# A walk through nanobody variants against bovine hexosaminidase D

The target was hexosaminidase D (HEXD) from Bos taurus: MRLVHLDLKGAPPKVCYLSEIFPLFRALGANGILIEYEDMFPYEGHLRLLRAKHAYSPSEIKEILHLATLNELEVIPLVQTFGHMEFVLKHEALAHLREVARFPNTLNPHKEESLALVTAMIDQVMELHPGARWFHVGCDEVYYLGEGETSRQWLQQEPNSKAKLCLSHMEAVASHMRARYPTTTPLMWDDMLRDIPEDQLSGSRVPQLVEPVLWDYGADLDLHGKALLVEKYRKSGFSWLWAASAFKGATGVNQSLTPIEHHLRNHLQWLQVAGSVPADTLRGIILTGWQRYDHFSVLCELLPVGIPSLAVCLQALLHGDFAENVKARVENFLGISSLEEMSFRR

The starting binder was a 122-residue nanobody: QVQLVESGGGLVQPGGSLRLSCAASGFTFDSYAMSWVRQPPGKGLEWVSGINLSGRSTTYRDSVEGRFTIIRDNDKKMVYLQMTSLKTEDTAVYYCARMQYAMGDDYVFDHEGQGTQVTVSS

Predicted structure:
Amino acid sequence: MRLVHLDLKGAPPKVCYLSEIFPLFRALGANGILIEYEDMFPYEGHLRLLRAKHAYSPSEIKEILHLATLNELEVIPLVQTFGHMEFVLKHEALAHLREVARFPNTLNPHKEESLALVTAMIDQVMELHPGARWFHVGCDEVYYLGEGETSRQWLQQEPNSKAKLCLSHMEAVASHMRARYPTTTPLMWDDMLRDIPEDQLSGSRVPQLVEPVLWDYGADLDLHGKALLVEKYRKSGFSWLWAASAFKGATGVNQSLTPIEHHLRNHLQWLQVAGSVPADTLRGIILTGWQRYDHFSVLCELLPVGIPSLAVCLQALLHGDFAENVKARVENFLGISSLEEMSFRR
Amino acid sequence: QVQLVESGGGLVQPGGSLRLSCAASGFTFDSYAMSWVRQPPGKGLEWVSGINLSGRSTTYRDSVEGRFTIIRDNDKKMVYLQMTSLKTEDTAVYYCARMQYAMGDDYVFDHEGQGTQVTVSS
Repeated sequence: MRLVHLDLKGAPPKVCYLSEIFPLFRALGANGILIEYEDMFPYEGHLRLLRAKHAYSPSEIKEILHLATLNELEVIPLVQTFGHMEFVLKHEALAHLREVARFPNTLNPHKEESLALVTAMIDQVMELHPGARWFHVGCDEVYYLGEGETSRQWLQQEPNSKAKLCLSHMEAVASHMRARYPTTTPLMWDDMLRDIPEDQLSGSRVPQLVEPVLWDYGADLDLHGKALLVEKYRKSGFSWLWAASAFKGATGVNQSLTPIEHHLRNHLQWLQVAGSVPADTLRGIILTGWQRYDHFSVLCELLPVGIPSLAVCLQALLHGDFAENVKARVENFLGISSLEEMSFRR
Repeated sequence: QVQLVESGGGLVQPGGSLRLSCAASGFTFDSYAMSWVRQPPGKGLEWVSGINLSGRSTTYRDSVEGRFTIIRDNDKKMVYLQMTSLKTEDTAVYYCARMQYAMGDDYVFDHEGQGTQVTVSS
């Protein structure tokens, strides 16, 4: 599968714009979308405080899902449940759920209310995504885990460790999903798993519950190191893995331009990783498009700077390379005379 | 130039065993995952088994799991398929293939050999 990641942080695109670009994604070779809602989901009831002023309505989400179906794009929703919880934990009513009181990024995994909160978030999103085959629960960049008061005391008791703490929360979230939505498979970002030894991974229930997403956005991947990491996950009991690349953002500096050459190279490197692992290992690749807060995204169009990069990256993945015939297909598709005119640097 | 040469096929009765061999040359063998694919009479190609670049990770088609074993020897640049408990449904031309990549149901091989015939009949 080839999924385009829609990062809705800051401002959601208008539905009319999505009606124009979903056919484009399908024509370029995408067959799915990863939607990262954050506060752009219409949370209700006890979760209403999470809802941004300009969040989608329930009817707008239903229309987006209908548009995705019309264009043969499978939809995977993403809800953060561990790290990247600032949009939740910034609220004073929920600040007691922080791992470290002064930092709103990480959920305290020791509180029953923490699990109740994130499972309620999942349940509201699943109400609008019935029959989802996958649901991404985040779990990336869980900064300051183990540094909270309860965690420090808990870690003093053998055999407790940060790895056990991390796996315990991941297991609790994934177990809720599996029990309530038995046809839905949780996805998780893999960064918090990378340094956990094989025997600790295999000793947990996490490998039977989730499919990890291996992400790296660099132009030069450690190909041997990635092959060894894949082998470790498979031996640990994970049945399927995903790759994640970047077509937009994650290069750091220039917010009005995407370095297409960097992103193309990232995708070509992931193709080499995919060629080093056996068949029936990788389920697909997620092309991530990280959003900075940007008022341009309130228009009825996706950011124009990102589209040429997405086209290059999807076509390279679809054809297995980026030779002259593939380059010509992208130029014709975009209605431009040369990709070199689009590949400029600061 | 990339070359893959299969051998070890033949006629065998149901329940029998065969070991297929694949000799590789003309590329950095230990940098590629390898697969066995087969073509049954009058049908298209189907993937049978795969092995990672080190040989420590293997995958199998459901219908052959537990009966077939894929092995590689990177020093000798060889891939093997040990077949046991053979069935008439296993009758096919078997090809050794170099993996370009595979994701989900998308299997892409950039080189294969001439194939070796396996016939399972009573």

Residues are numbered sequentially along each chain, without an antibody numbering scheme. All structures and effects on binding were computed, and none has been tested by experiment.

The site centered on the target's stretch from Leu271 to Ile285, which runs from a helix through a loop into a strand. The binder's Ala33, Trp47 and Thr59 lay against its middle, while the third binding loop, including Met99 to Tyr107, reached both ends. At the edges, the binder's Arg56 and Asp106 formed salt bridges with the target's Glu231 and Arg2, respectively.

## Round 1: Tyrosine 101 to isoleucine

Changing tyrosine 101 to isoleucine was predicted to reduce binding sharply. The tyrosine had rested against the target's Leu271 and Ala274 and hydrogen-bonded to the backbone of Leu317. The variant could not be placed reliably. Isoleucine lacks both the ring and the hydroxyl, so it probably could not span these contacts. The starting design remained the running best.

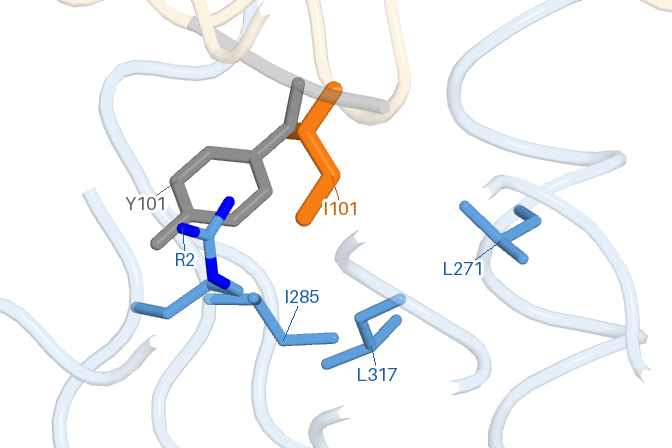
Tyrosine 101 (gray) to isoleucine (orange), with the old binder overlaid on the new pose and target Arg2, Leu271, Ile285 and Leu317 in blue. Here and below, any dashes link polar atoms that lie close in one sampled model; some don't hold up in repeat predictions, and the text doesn't count them.

## Round 2: Glutamine 100 to alanine

According to the model, glutamine 100 to alanine severely impaired recognition of the target. Glutamine had only grazed the target's Leu271, Ala274, Gly275 and Gly320, yet trimming it left no trustworthy pose. Such light contacts did not explain so large a loss. Glutamine stayed.

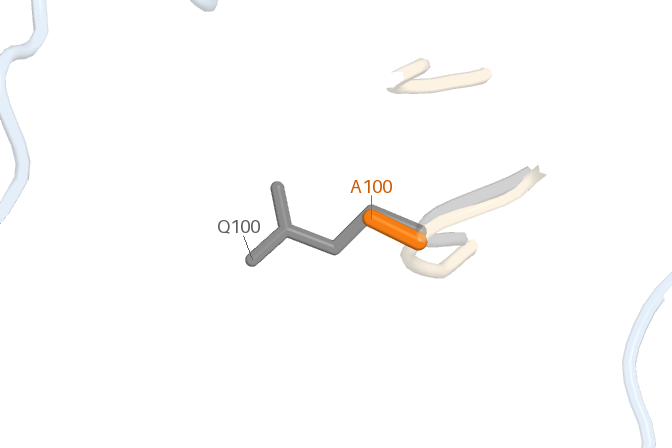
Glutamine 100 to alanine, with the old binder overlaid on the new pose and no target residue near enough to draw.

## Round 3: Glutamine 100 to lysine

Against the running best, glutamine 100 to lysine came out better in the prediction. Lysine brushed the target's Leu271, Gly275, His319 and Gly320, while the binder's Met99 lost its contact with target Pro278. A long, positive side chain might suit nearby backbone oxygens, but the contacts offered no clear explanation. Lys100 was carried forward.

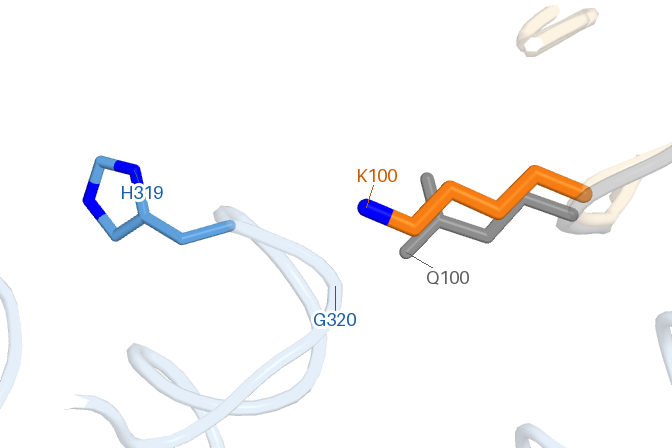
Glutamine 100 to lysine, beside target His319 and Gly320.

## Round 4: Asparagine 52 to alanine

Asparagine 52 to alanine greatly lowered the predicted affinity. In the running best, the asparagine had hydrogen-bonded to the target's Glu231 and leaned on Pro278. With alanine, the binder's position became uncertain, perhaps because a methyl group could match neither the shape nor the polarity of the amide. Asn52 was kept.

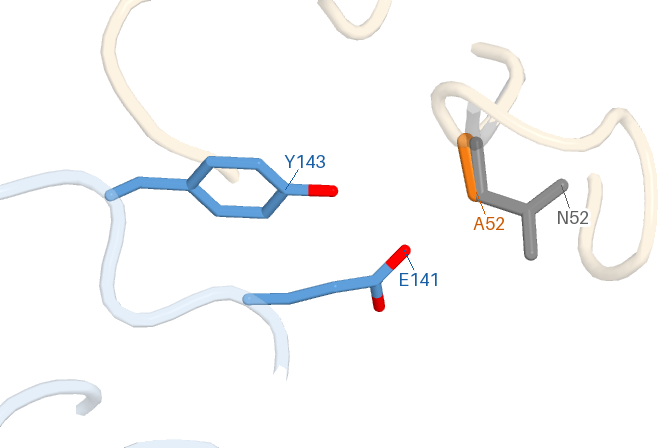
Asparagine 52 to alanine, with the old binder overlaid on the new pose near target Glu141 and Tyr143.

## Round 5: Methionine 103 to lysine

With methionine 103 changed to lysine, the binder was expected to associate far less readily than the running best. Methionine had nestled against the target's Leu282, Gly284 and Ile285, and the variant found no convincing placement. Lysine is similarly long and flexible, but burying its charge on this nonpolar patch was probably costly. The mutation was dropped.

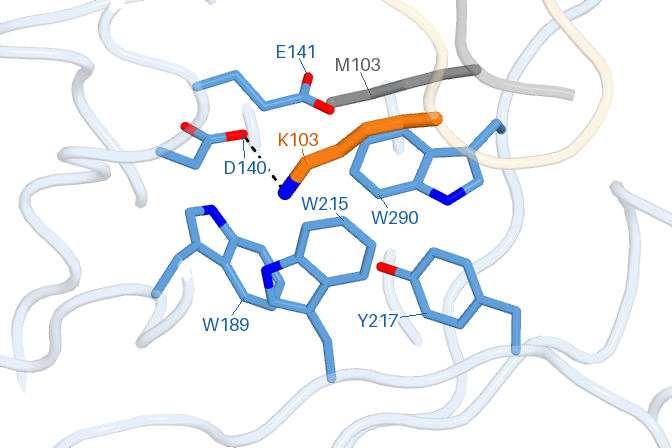
Methionine 103 to lysine, with the old binder overlaid on the new pose near target Asp140, Glu141, Trp189, Trp215, Tyr217 and Trp290.

## Round 6: Serine 54 to asparagine

The serine 54 to asparagine variant looked neither better nor worse than the running best in the model. Both small polar side chains hydrogen-bonded to the target's Glu231. The binder's Leu53 gained packing against target Leu223, His224 and Ala227, while its Asn52 lost the bond to Glu231. These shifts may have offset each other. Ser54 stayed.

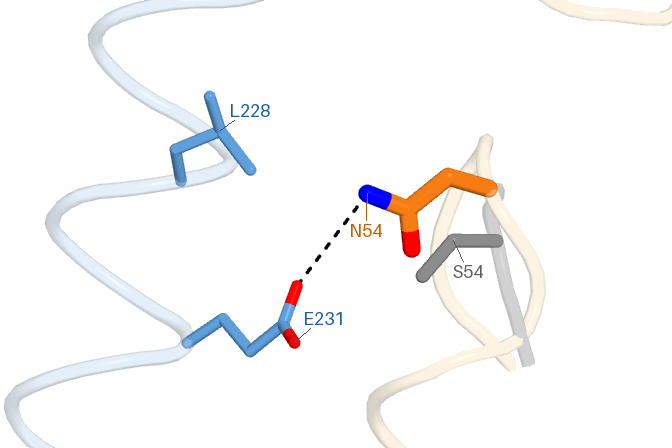
Serine 54 to asparagine, beside target Leu228 and Glu231.

## Round 7: Methionine 103 to valine

For methionine 103 to valine, the prediction was much weaker binding. No dependable pose emerged. Valine is nonpolar, but it is short and branches close to the backbone, so it probably could not reach the target's Leu282, Gly284 and Ile285 as methionine had. Nonpolar character alone seemed insufficient, and the running best stood.

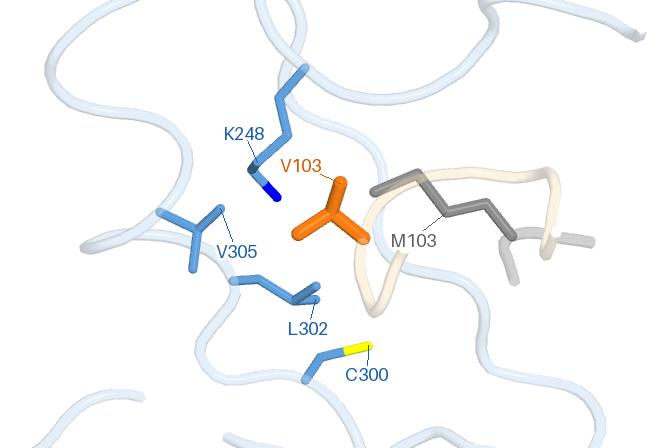
Methionine 103 to valine, with the old binder overlaid on the new pose near target Lys248, Cys300, Leu302 and Val305.

## Round 8: Methionine 103 to tryptophan

The model indicated that methionine 103 to tryptophan greatly enhanced recognition. Tryptophan kept the contacts with the target's Leu282, Gly284 and Ile285 and added Ala243 and Ala274. Its broad ring system probably filled this nonpolar site more completely.

Nearby, the binder's Lys100 gained a backbone hydrogen bond with target Gly275. Its Met99 regained target Pro278 and its Leu53 met Ala227, although its Tyr101 lost contact with Ala274. Trp103 joined Lys100 in the running best.

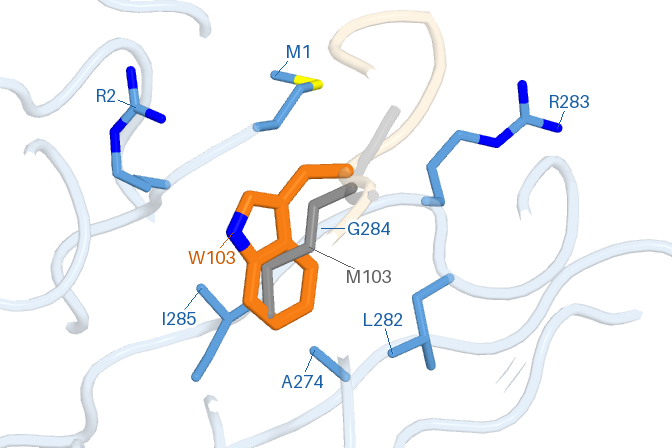
Methionine 103 to tryptophan, among target Met1, Arg2, Ala274 and Leu282 through Ile285.

## Round 9: Tryptophan 103 to phenylalanine and glycine 104 to glutamine

Together, tryptophan 103 to phenylalanine and glycine 104 to glutamine were computed to be far worse than the running best. Gly104 had made backbone hydrogen bonds with the target's Leu282 and Arg283, next to the tryptophan's site, and the variant had no reliable placement. The smaller ring may have left a gap, or glutamine may have crowded the closely paired backbones. Neither mutation was tested alone, and both were dropped.

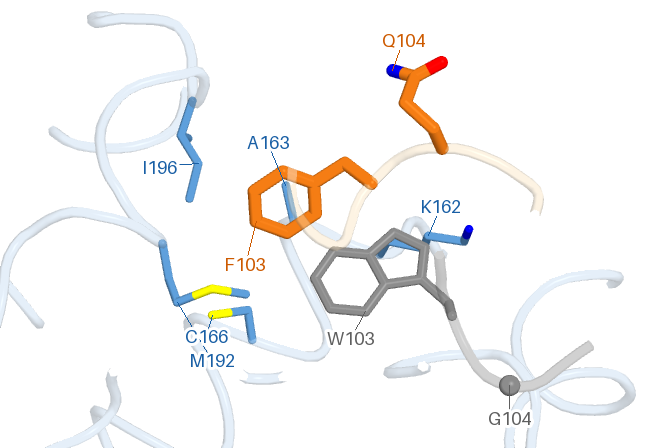
Tryptophan 103 to phenylalanine and glycine 104 to glutamine, with the old binder overlaid on the new pose near target Lys162, Ala163, Cys166, Met192 and Ile196.

## Round 10: Asparagine 52 to leucine

Asparagine 52 to leucine cut the predicted affinity steeply. Leucine is close to asparagine in size but cannot make its hydrogen bond to the target's Glu231, and the pose became uncertain. Together with the alanine result, this suggested a need for a compact polar residue. The bond was probably only part of the reason, since it had vanished in round 6 at no net cost. Asn52 remained.

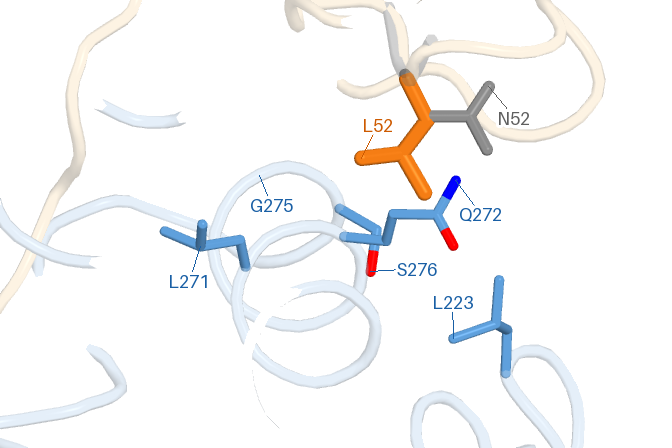
Asparagine 52 to leucine, with the old binder overlaid on the new pose near target Leu223, Leu271, Gln272, Gly275 and Ser276.

## Round 11: Serine 31 to aspartate and aspartate 106 to glutamate

With serine 31 changed to aspartate and aspartate 106 to glutamate, the binder was expected to associate more readily than the running best. Serine had only skimmed the target's Leu223, Gly275 and Ser276, whereas Asp31 packed against Leu223 and hydrogen-bonded to His224. Glu106 preserved the salt bridge with target Arg2. The binder's Lys100 also gained a hydrogen bond to the backbone of target His319, while its Trp103 lost contact with Ala243.

The new contacts at position 31 offered a plausible reason, but the two mutations' effects could not be separated. Both were carried forward.

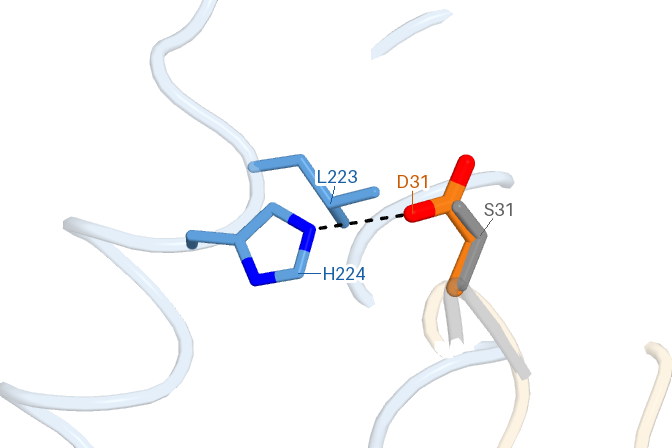
Serine 31 to aspartate, beside target Leu223 and His224.

## Round 12: Serine 54 to tyrosine and arginine 56 to leucine

The variant combining serine 54 to tyrosine with arginine 56 to leucine looked about equal to the running best in the model. Tyr54 exchanged serine's hydrogen bond to target Glu231 for one to His224, and lay against His224 and Leu228. Leu56 still touched Glu231 but could not form the salt bridge.

Elsewhere, the binder's Asn52 lost its bond to Glu231, its Leu53 left target His224 and Ala227, and its Thr59 gained contact with Asp280. New packing may have compensated for the lost polar contacts. Neither mutation was kept.

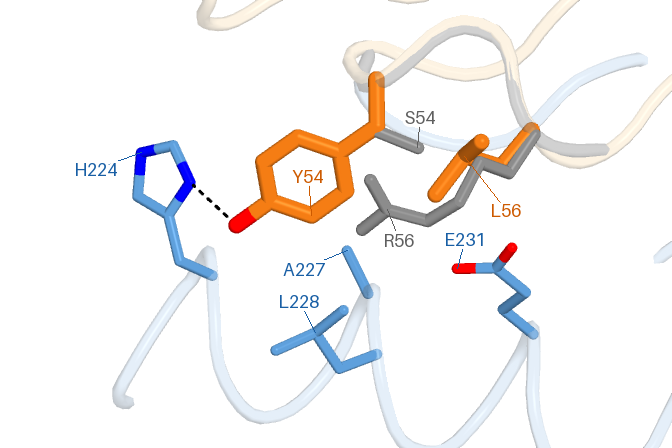
Serine 54 to tyrosine and arginine 56 to leucine, beside target His224, Ala227, Leu228 and Glu231.

## Round 13: Leucine 53 to serine

Leucine 53 to serine was predicted to make little difference to binding. Serine kept the packing and backbone hydrogen bond with the target's Ser276 but gave up His224 and Ala227. Among other shifts, the binder's Asp31 lost its contacts with target Leu223 and His224, and its Asn52 replaced Thr59 against Pro278. Position 53 seemed to contribute mainly through its backbone. Leu53 stayed.

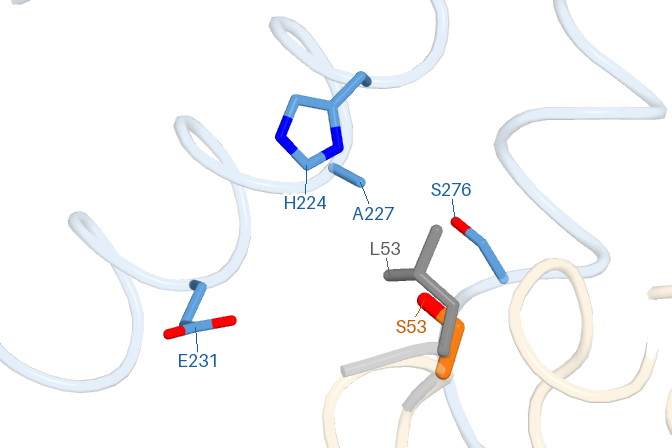
Leucine 53 to serine, beside target His224, Ala227, Glu231 and Ser276.

## Round 14: Tryptophan 103 to aspartate

By the model's estimate, tryptophan 103 to aspartate badly impaired recognition. Tryptophan had covered the target's Ala274, Leu282, Gly284 and Ile285, and no credible pose remained after the change. Aspartate probably combined the drawbacks of valine and lysine, being both short and charged. Trp103 was retained.

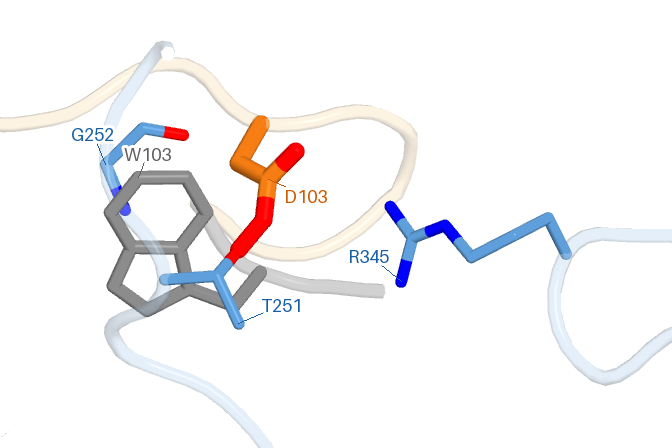
Tryptophan 103 to aspartate, with the old binder overlaid on the new pose near target Thr251, Gly252 and Arg345.

## The overall best design

The best design came from round 11 and differed from the start by Asp31, Lys100, Trp103 and Glu106. It was predicted to bind far better than the start, and its interface was modeled with confidence.

Its sequence was: QVQLVESGGGLVQPGGSLRLSCAASGFTFDDYAMSWVRQPPGKGLEWVSGINLSGRSTTYRDSVEGRFTIIRDNDKKMVYLQMTSLKTEDTAVYYCARMKYAWGDEYVFDHEGQGTQVTVSS

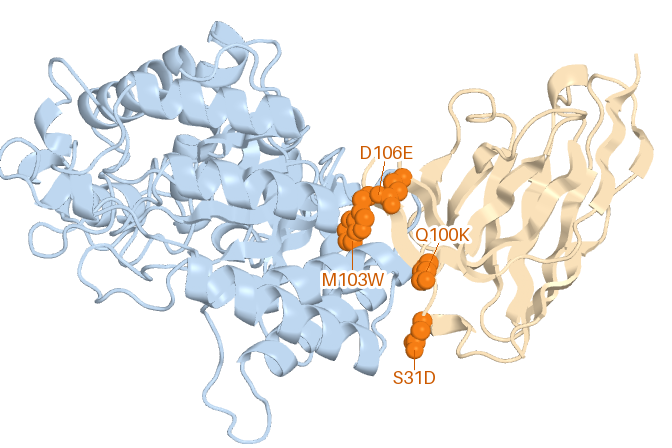
The whole final complex, with the target pale blue, the binder pale orange and the side chains that differ from the start as orange spheres.

## What this target wants from a binder

The predictions favor a large, mostly nonpolar side chain at binder position 103, facing the target's Ala274, Leu282, Gly284 and Ile285. Tryptophan did best and methionine came next, while short or charged residues fared poorly. Around it, the models favor tyrosine over isoleucine at 101 and a long polar side chain at 100, with lysine ahead of glutamine and alanine far behind. Glycine is the cautious choice at 104, where the backbones pair, although it was never varied alone.

At binder position 52, the predictions favor asparagine and warn against the nonpolar alanine and leucine. They also favor Asp31 and Glu106 as a pair, facing the target's His224 and Arg2. Positions 53, 54 and 56 appear more forgiving, as the substitutions tried there left predicted binding about the same.